# Reshaping a minibinder against TonB

The surface this binder covers on TonB, an energy transducer from Alteromonadales, is made of an exposed loop, the helix that follows it, a histidine on another helix and a separate loop nearer the C terminus. The binder is a 93-residue miniprotein. All structures and binding effects described here are computed, and none has been measured.

Target sequence: MKNVILITMLSLVLGACASSDTAQVVDEAPIKYKDLSLKDQRDLVKEYWVVEKRQEPKYPLAAAKKGLSGCVDLIVGINQDGKTSGYKVKNSYPKGVFDNHAAASLKKWKWSATEGNIDRTPVLTSIQLDFMVSGAKNAKEAKSKCGWDYKV

Starting binder: MPYNIDKAEEEEKDGIISFYANVEVEDGTKISVLDVSDDFLDFLRKRGYEFSEDNVEFSVDDDNIVLILIYDDDGNLKIVAFFQFVGAILELQ

Predicted starting complex, target first:
Amino acid sequence: MKNVILITMLSLVLGACASSDTAQVVDEAPIKYKDLSLKDQRDLVKEYWVVEKRQEPKYPLAAAKKGLSGCVDLIVGINQDGKTSGYKVKNSYPKGVFDNHAAASLKKWKWSATEGNIDRTPVLTSIQLDFMVSGAKNAKEAKSKCGWDYKV
Amino acid sequence: MPYNIDKAEEEEKDGIISFYANVEVEDGTKISVLDVSDDFLDFLRKRGYEFSEDNVEFSVDDDNIVLILIYDDDGNLKIVAFFQFVGAILELQ
């Protein structure tokens, strides 16, 4: 009974109508994100989304005890609900030390759509999260790699 | 020691043990967050808690609250400290 029903329904969906299981998956187009993650596009994000809730990342105690400061630079997706939908670490210093803590923070962020973003267009943006301890053993390299000395 | 966390209030809920203290110090007292974290880990060891320092993280907020979180090896939160330092200047060192 069950095997005949499953085979018949699957075959009919694939052969008889455009609503086969594979065809239904094809009919669900992925949501297109507007890529605003490049350096010259990042200022445009504020025309679509503004930060509503910022969650500071937690600091790994072992890194702090080793005197490590650093940063994580991420490409982040803002979905139509104003939530983080995905991320990719673009660069980090020290490599691998802060990545998971930065990502965990971003998963708790929320954004509000601007008045001009009526369609709630999802976007990709670029965010750097900084991890700073006083008197870090790697302070000089961290400042250089994370760009802290060059902002006014 | 310019503070004492030995009288922290303990609460257990949903498999998470939380510790709370409001610590008043003389205004402008500089307090190392790393020292607070180490003092809390020592406090836990004296009470027979087992944990890995590799599973510990912390943060400081604008209200001078030191938040310390301890996970098990599976990544589940097990222990949290909420220590507010009234009057302090908290330093990440």

In the starting model, the binder's strand 4 lies along the target, with binder V56 and F58 making backbone hydrogen bonds to target L61 and Y59, respectively. The binder's helix 1 covers target L61, A64 and K65, its strands 4 and 5 meet target K58, and its tail reaches target S134. Each trial is compared with the running best, which at first is this design.

## Trial 1: S37Y and D38E

Together, S37Y and D38E are predicted to diminish binding. On the binder's helix 1, S37 rests against target L61 and D38 forms a salt bridge with target K65. Tyrosine adds a large ring, while glutamate carries the same charge farther out. Either could upset the fit, but the variant cannot be placed reliably, so its contacts are unknown. Neither change is kept.

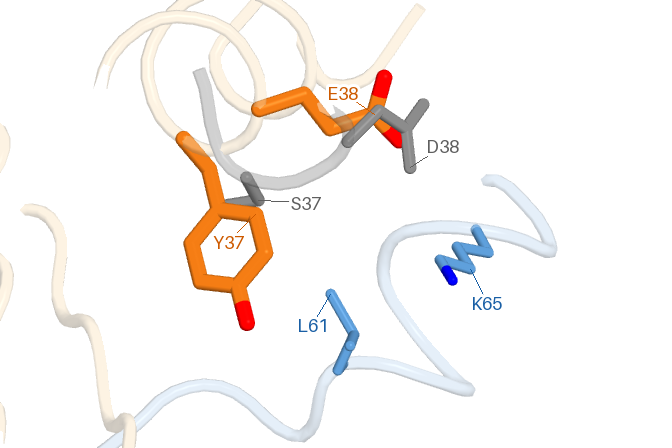
Binder changes S37Y and D38E beside target L61 and K65, with old side chains in gray, new ones in orange and target residues in blue. These views use one predicted model apiece and draw its polar contacts as dashes; the discussion ignores those that don't recur across predictions.

## Trial 2: F58W

Predicted affinity falls with F58W. Binder F58, on strand 4, nestles among target Y59, L61 and A64. Tryptophan is also aromatic, but its double ring may need more room than this site offers. The variant's position is too uncertain to confirm that, and phenylalanine stays.

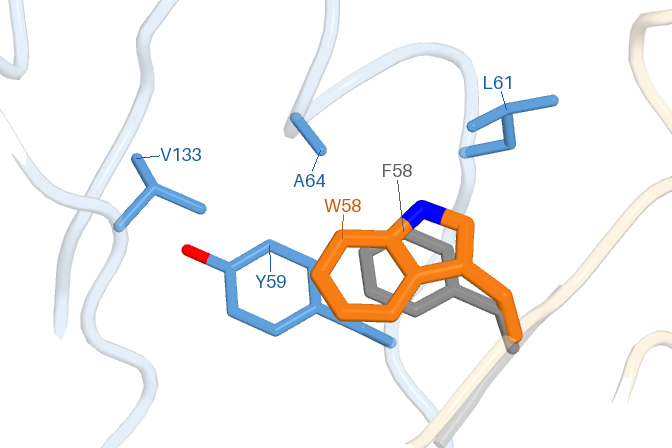
F58W laid onto the earlier design's pose, with target Y59, L61, A64 and V133.

## Trial 3: L41G and S59V

The pair L41G and S59V is predicted to destabilize the complex. Binder L41, in helix 1, only grazes target L61, while binder S59, on strand 4, touches target K58. Glycine tends to loosen helices, and valine replaces a small polar side chain with a branched, nonpolar one. No dependable model of the new interface emerges, and both changes are dropped.

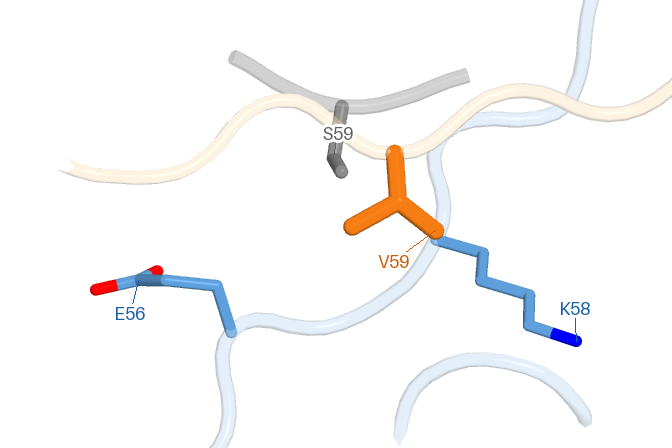
S59V near target E56 and K58.

## Trial 4: E57T

E57T is predicted to diminish binding. From strand 4, binder E57 lies against target K58 and hydrogen-bonds to target H101. Threonine generally suits strands, but it is shorter, branched and uncharged, and may fail to keep those interactions. Its actual contacts are unresolved, and E57 is retained.

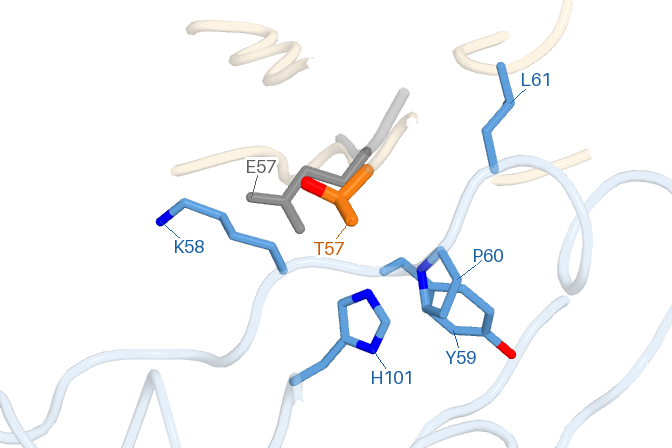
E57T with target K58, Y59, P60, L61 and H101.

## Trial 5: F58Y and L92V

With F58Y and L92V, predicted affinity falls. Tyrosine adds a hydroxyl to the binder ring that meets target Y59, L61 and A64, which could be costly if it is buried without a partner. Valine shortens binder L92, the tail residue whose backbone bonds to target S134. The variant has no trustworthy placement, either change could be responsible, and neither goes forward.

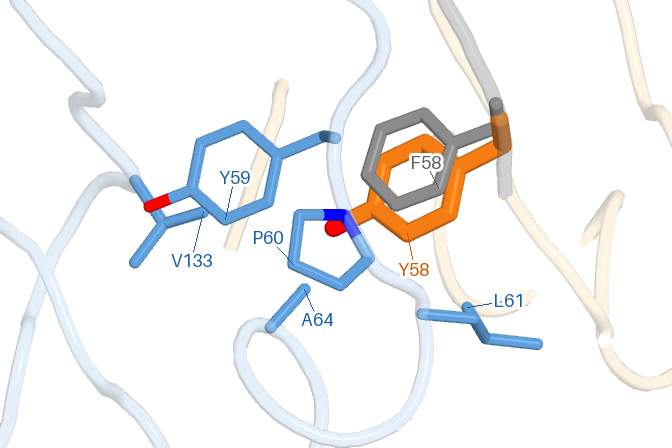
F58Y superimposed on the earlier pose, among target Y59, P60, L61, A64 and V133.

## Trial 6: V56W

The change V56W is predicted to destabilize the complex. Binder V56 both touches target L61 and pairs with its backbone. A side chain as large as tryptophan might hold the two backbones apart, although the modelled arrangement is too doubtful to show this. Valine remains.

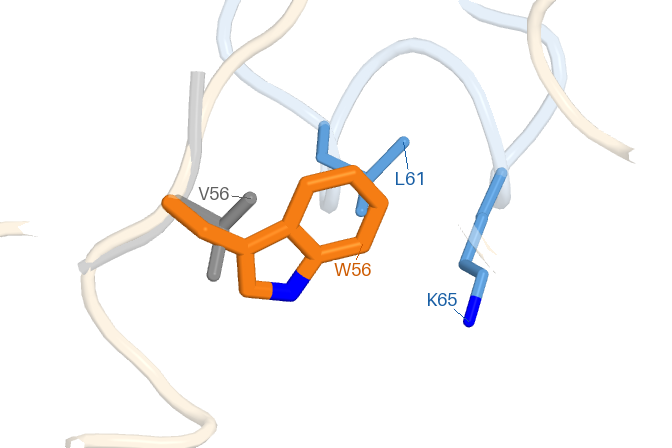
V56W laid onto the earlier pose, next to target L61 and K65.

## Trial 7: L41Y and L92G

Combining L41Y with L92G is predicted to diminish binding. Tyrosine brings bulk to binder position 41, at the fringe of target L61. Glycine at binder position 92 could still bond to target S134 through its backbone, but a more flexible tail costs more to hold still. With the new contacts undetermined, both explanations are conjecture, and the pair is set aside.

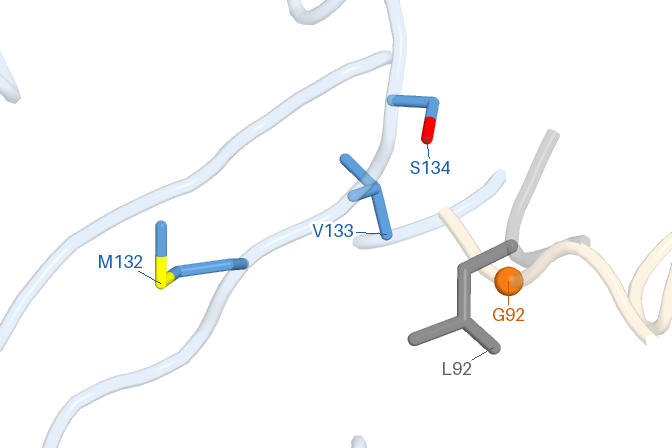
L92G superimposed on the earlier pose, beside target M132, V133 and S134.

## Trial 8: V56M and F58L

Predicted affinity falls when V56M and F58L are made together. Both original binder residues contact target L61 and tie strand 4 to the target's backbone. The replacements remain hydrophobic, but methionine is longer and more flexible than valine, and leucine lacks a flat ring. Shape therefore seems to matter at one or both positions, though the variant cannot be docked with any certainty. Neither change is adopted.

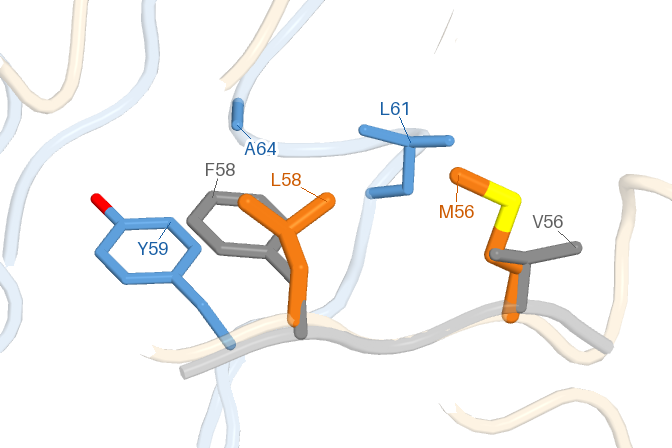
V56M and F58L laid onto the earlier pose, with target Y59, L61 and A64.

## Trial 9: E57S

E57S leaves predicted affinity about unchanged. Binder S57 gives up the contact with target K58 but still hydrogen-bonds to target H101. This suggests that, in this setting, the bond to histidine matters more than glutamate's length or charge. With no clear gain, the starting design remains the running best.

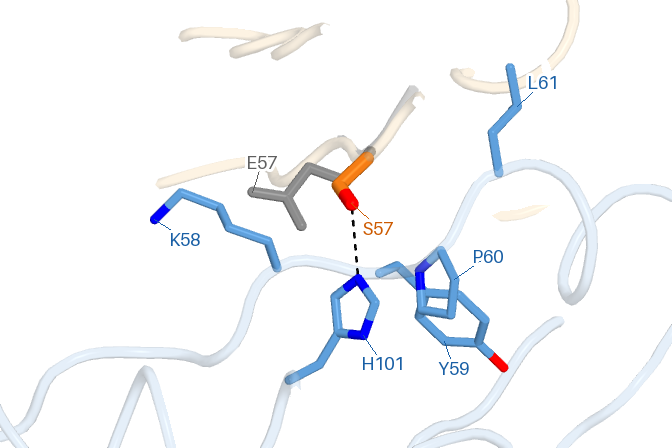
E57S alongside target K58, Y59, P60, L61 and H101.

## Trial 10: S37K and L92P

S37K with L92P is predicted to destabilize the complex. Lysine puts a long, charged side chain where binder S37 meets the nonpolar target L61. Proline restricts the binder's tail and removes a backbone NH at the residue that bonds to target S134. Both are plausible liabilities, but no reliable structure distinguishes them, and both are discarded.

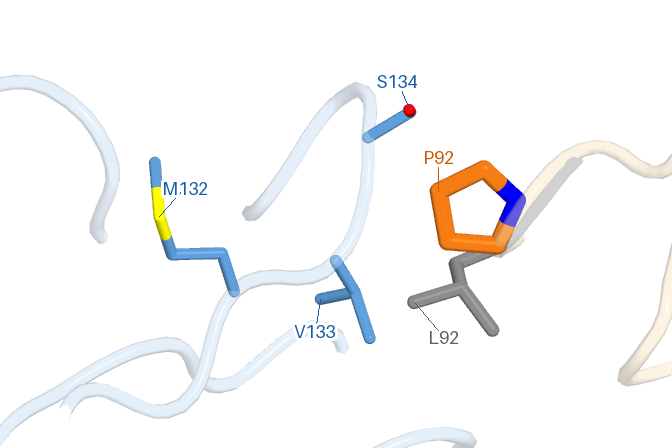
L92P superimposed on the earlier pose, near target M132, V133 and S134.

## Trial 11: F58N

F58N is predicted to diminish binding. Asparagine is small and polar, an unlikely substitute for the binder ring that covers target Y59, L61 and A64. The new interface is unresolved, but since tryptophan also fares worse, the site appears to prefer phenylalanine's size and nonpolar character. F58 stays.

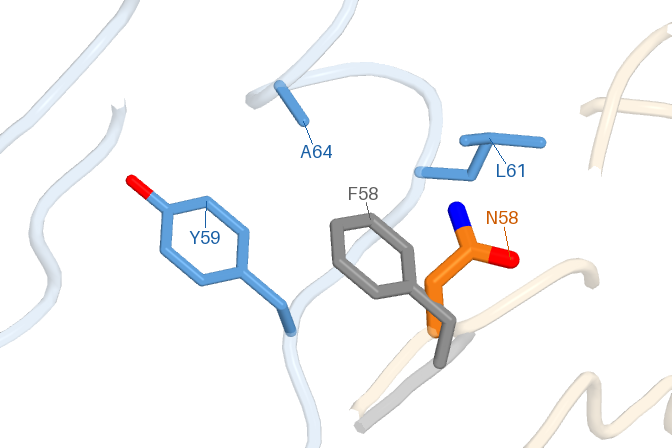
F58N laid onto the earlier pose, facing target Y59, L61 and A64.

## Trial 12: E53Q and E57R

Under E53Q and E57R, predicted affinity falls. Glutamine removes the charge with which binder loop residue E53 forms a salt bridge to target K65. Arginine reverses the charge of binder E57, next to target K58 and H101. Both may weaken attraction to this lysine-bearing surface, although the variant's placement is uncertain and the effects cannot be separated. The glutamates are kept.

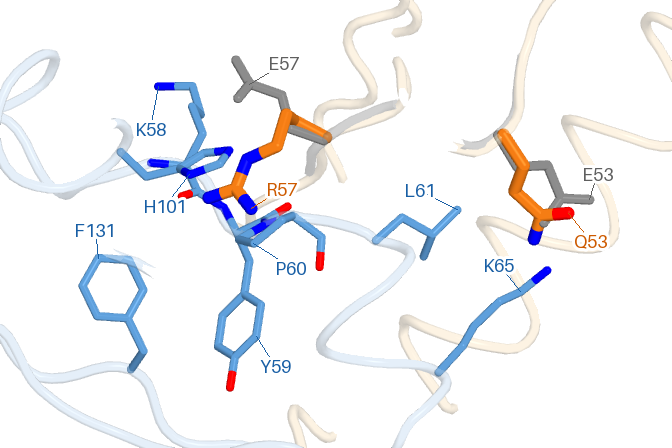
E53Q and E57R superimposed on the earlier pose, with target residues including K58, K65 and H101.

## Trial 13: L92I

L92I is predicted to boost binding greatly. Binder I92 keeps leucine's backbone pairing with target S134, adds further hydrogen bonding to that residue and now presses against target V133.

Isoleucine has the same atoms as leucine but branches closer to the backbone, which favors an extended chain. It may thus align the tail with the target loop while presenting a nonpolar face to the valine. This variant becomes the running best.

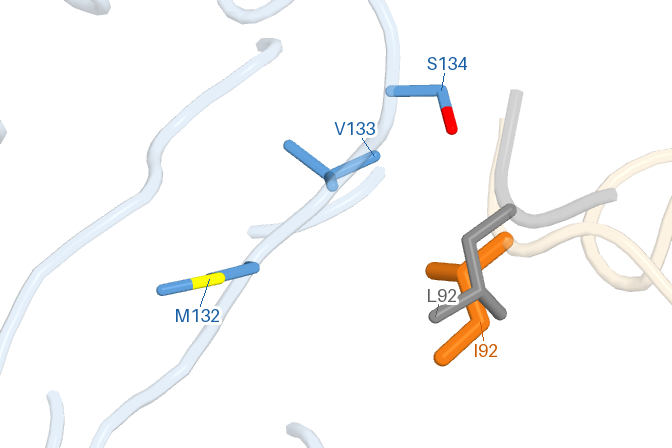
L92I beside target M132, V133 and S134.

## Trial 14: S37V

Predicted affinity rises with S37V. Binder position 37 touches target L61 both before and after, so the difference probably lies in the quality of the contact. Valine offers the leucine a compact hydrocarbon surface in place of a hydroxyl, without the bulk of tyrosine or the charge of lysine. V37 joins I92 in the running best.

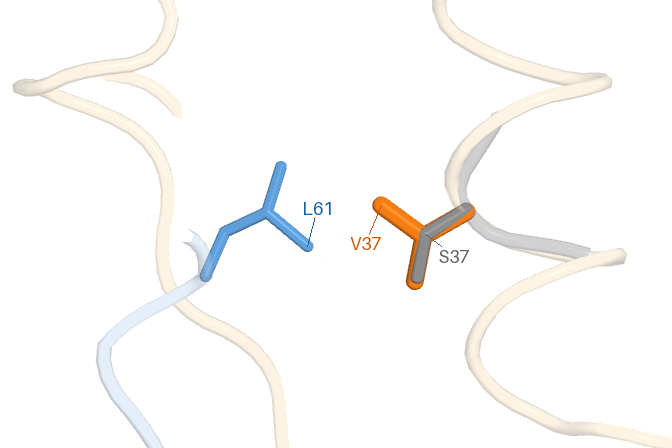
S37V and target L61, with the old binder laid onto the new pose.

## Trial 15: L69A and V80E

Together, L69A and V80E are predicted to stabilize the complex. On strand 5, binder position 69 contacts target K58 as either leucine or alanine. On strand 6, binder position 80 has no lasting contact with the target as either valine or glutamate.

These contacts do not explain the gain. Alanine might leave the lysine more room, or the added negative charge might help at a distance, but neither change is tested alone. Both are carried forward.

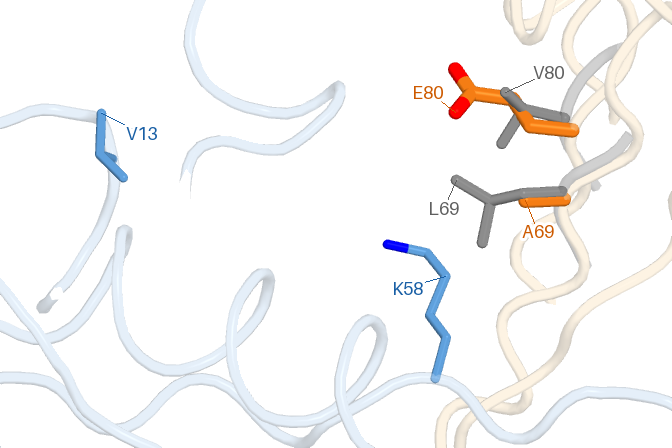
L69A and V80E, shown with target V13 and K58.

## Trial 16: L34T

L34T is predicted to diminish binding. Binder L34, on helix 1, sits against target A64, whereas threonine only brushes target L61 and A64. Because alanine projects so little, the binder probably has to supply the reach, and the shorter, more polar threonine does this less well. The running best keeps L34.

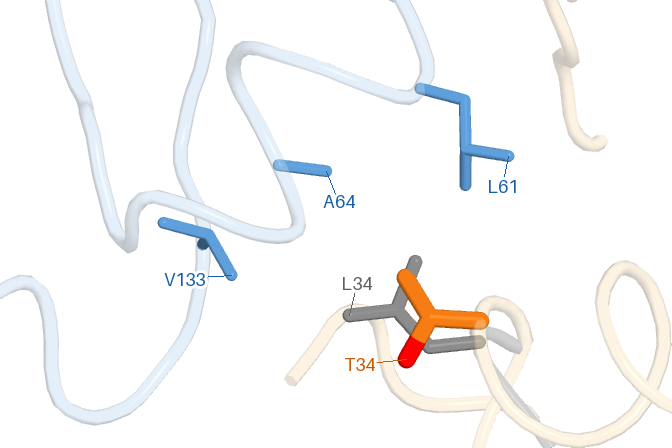
L34T near target L61, A64 and V133.

## Trial 17: E57S

When E57S is made on the current running best, predicted affinity falls. Here binder E57 lies against target K58 and H101 and hydrogen-bonds to the histidine. Serine retains only the lysine contact, and binder L67 also loses its contact with target K58.

In trial 9 the same change preserves the bond to target H101 and is roughly neutral. The comparison points to that bond as important, and shows that a change tolerated in one design can be costly in a close relative. E57 stays.

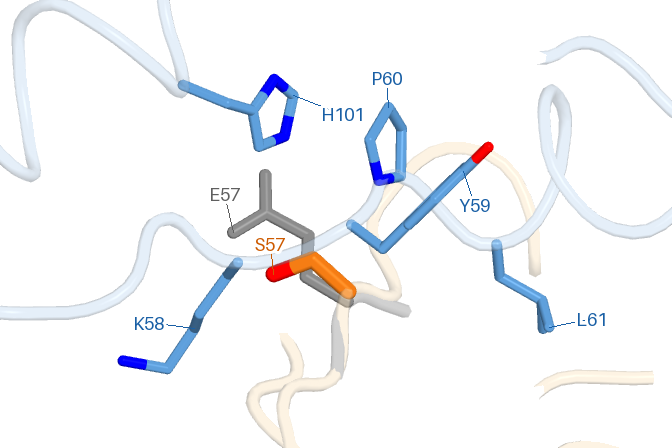
E57S with target K58, Y59, P60, L61 and H101.

## Trial 18: V37F and Q93Y

The pair V37F and Q93Y is predicted to destabilize the complex severely. Binder V37 fits against target L61, and the terminal binder residue Q93 against target S134. An aromatic ring could crowd either site. Crowding at position 37 would agree with trial 1, but both trials include a second change, and this variant yields no credible bound arrangement. Neither change is kept.

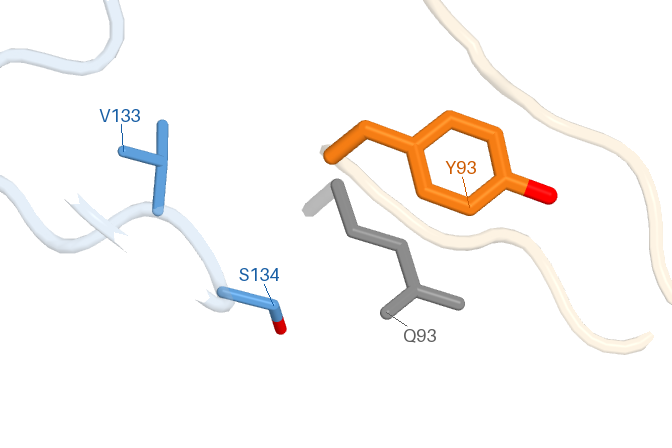
Q93Y beside target V133 and S134.

## The resulting design

The best design overall carries S37V, L69A, V80E and L92I. Its predicted affinity is far above that of the start, and its interface is modelled with confidence.

Final binder: MPYNIDKAEEEEKDGIISFYANVEVEDGTKISVLDVVDDFLDFLRKRGYEFSEDNVEFSVDDDNIVLIAIYDDDGNLKIEAFFQFVGAILEIQ

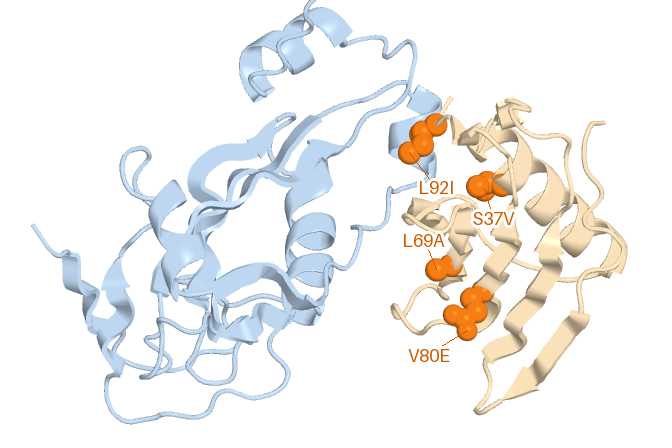
The whole final complex, with the target in pale blue, the binder in pale orange and side chains that differ from the start as orange spheres.

## What this target wants from a binder

The predictions favor a binder strand that pairs with the backbone of target Y59 and L61, with a compact valine at binder position 56 and phenylalanine at 58. Beside it, they favor nonpolar helix residues sized to their partners: leucine at 34 to reach target A64, and valine at 37 against target L61. In the tail, isoleucine at 92 gives the largest predicted gain, and in the final model it touches target Y59 and V133 while bonding to target S134.

Around this core, the favored design has glutamate at binder position 57 bonding to target H101, and acidic binder residues D38 and E53 pairing with target K65, although these salt bridges are never tested alone. Binder A69 and E80 are supported only as a pair.

The predictions argue against tryptophan at binder position 56 or 58, a small polar residue at 34 or 58, and changes at 57 that give up the bond to target H101. Less certainly, because the evidence comes from paired changes, they also discourage large or charged residues at 37, glycine or proline at 92, and added positive charge facing the target's lysines.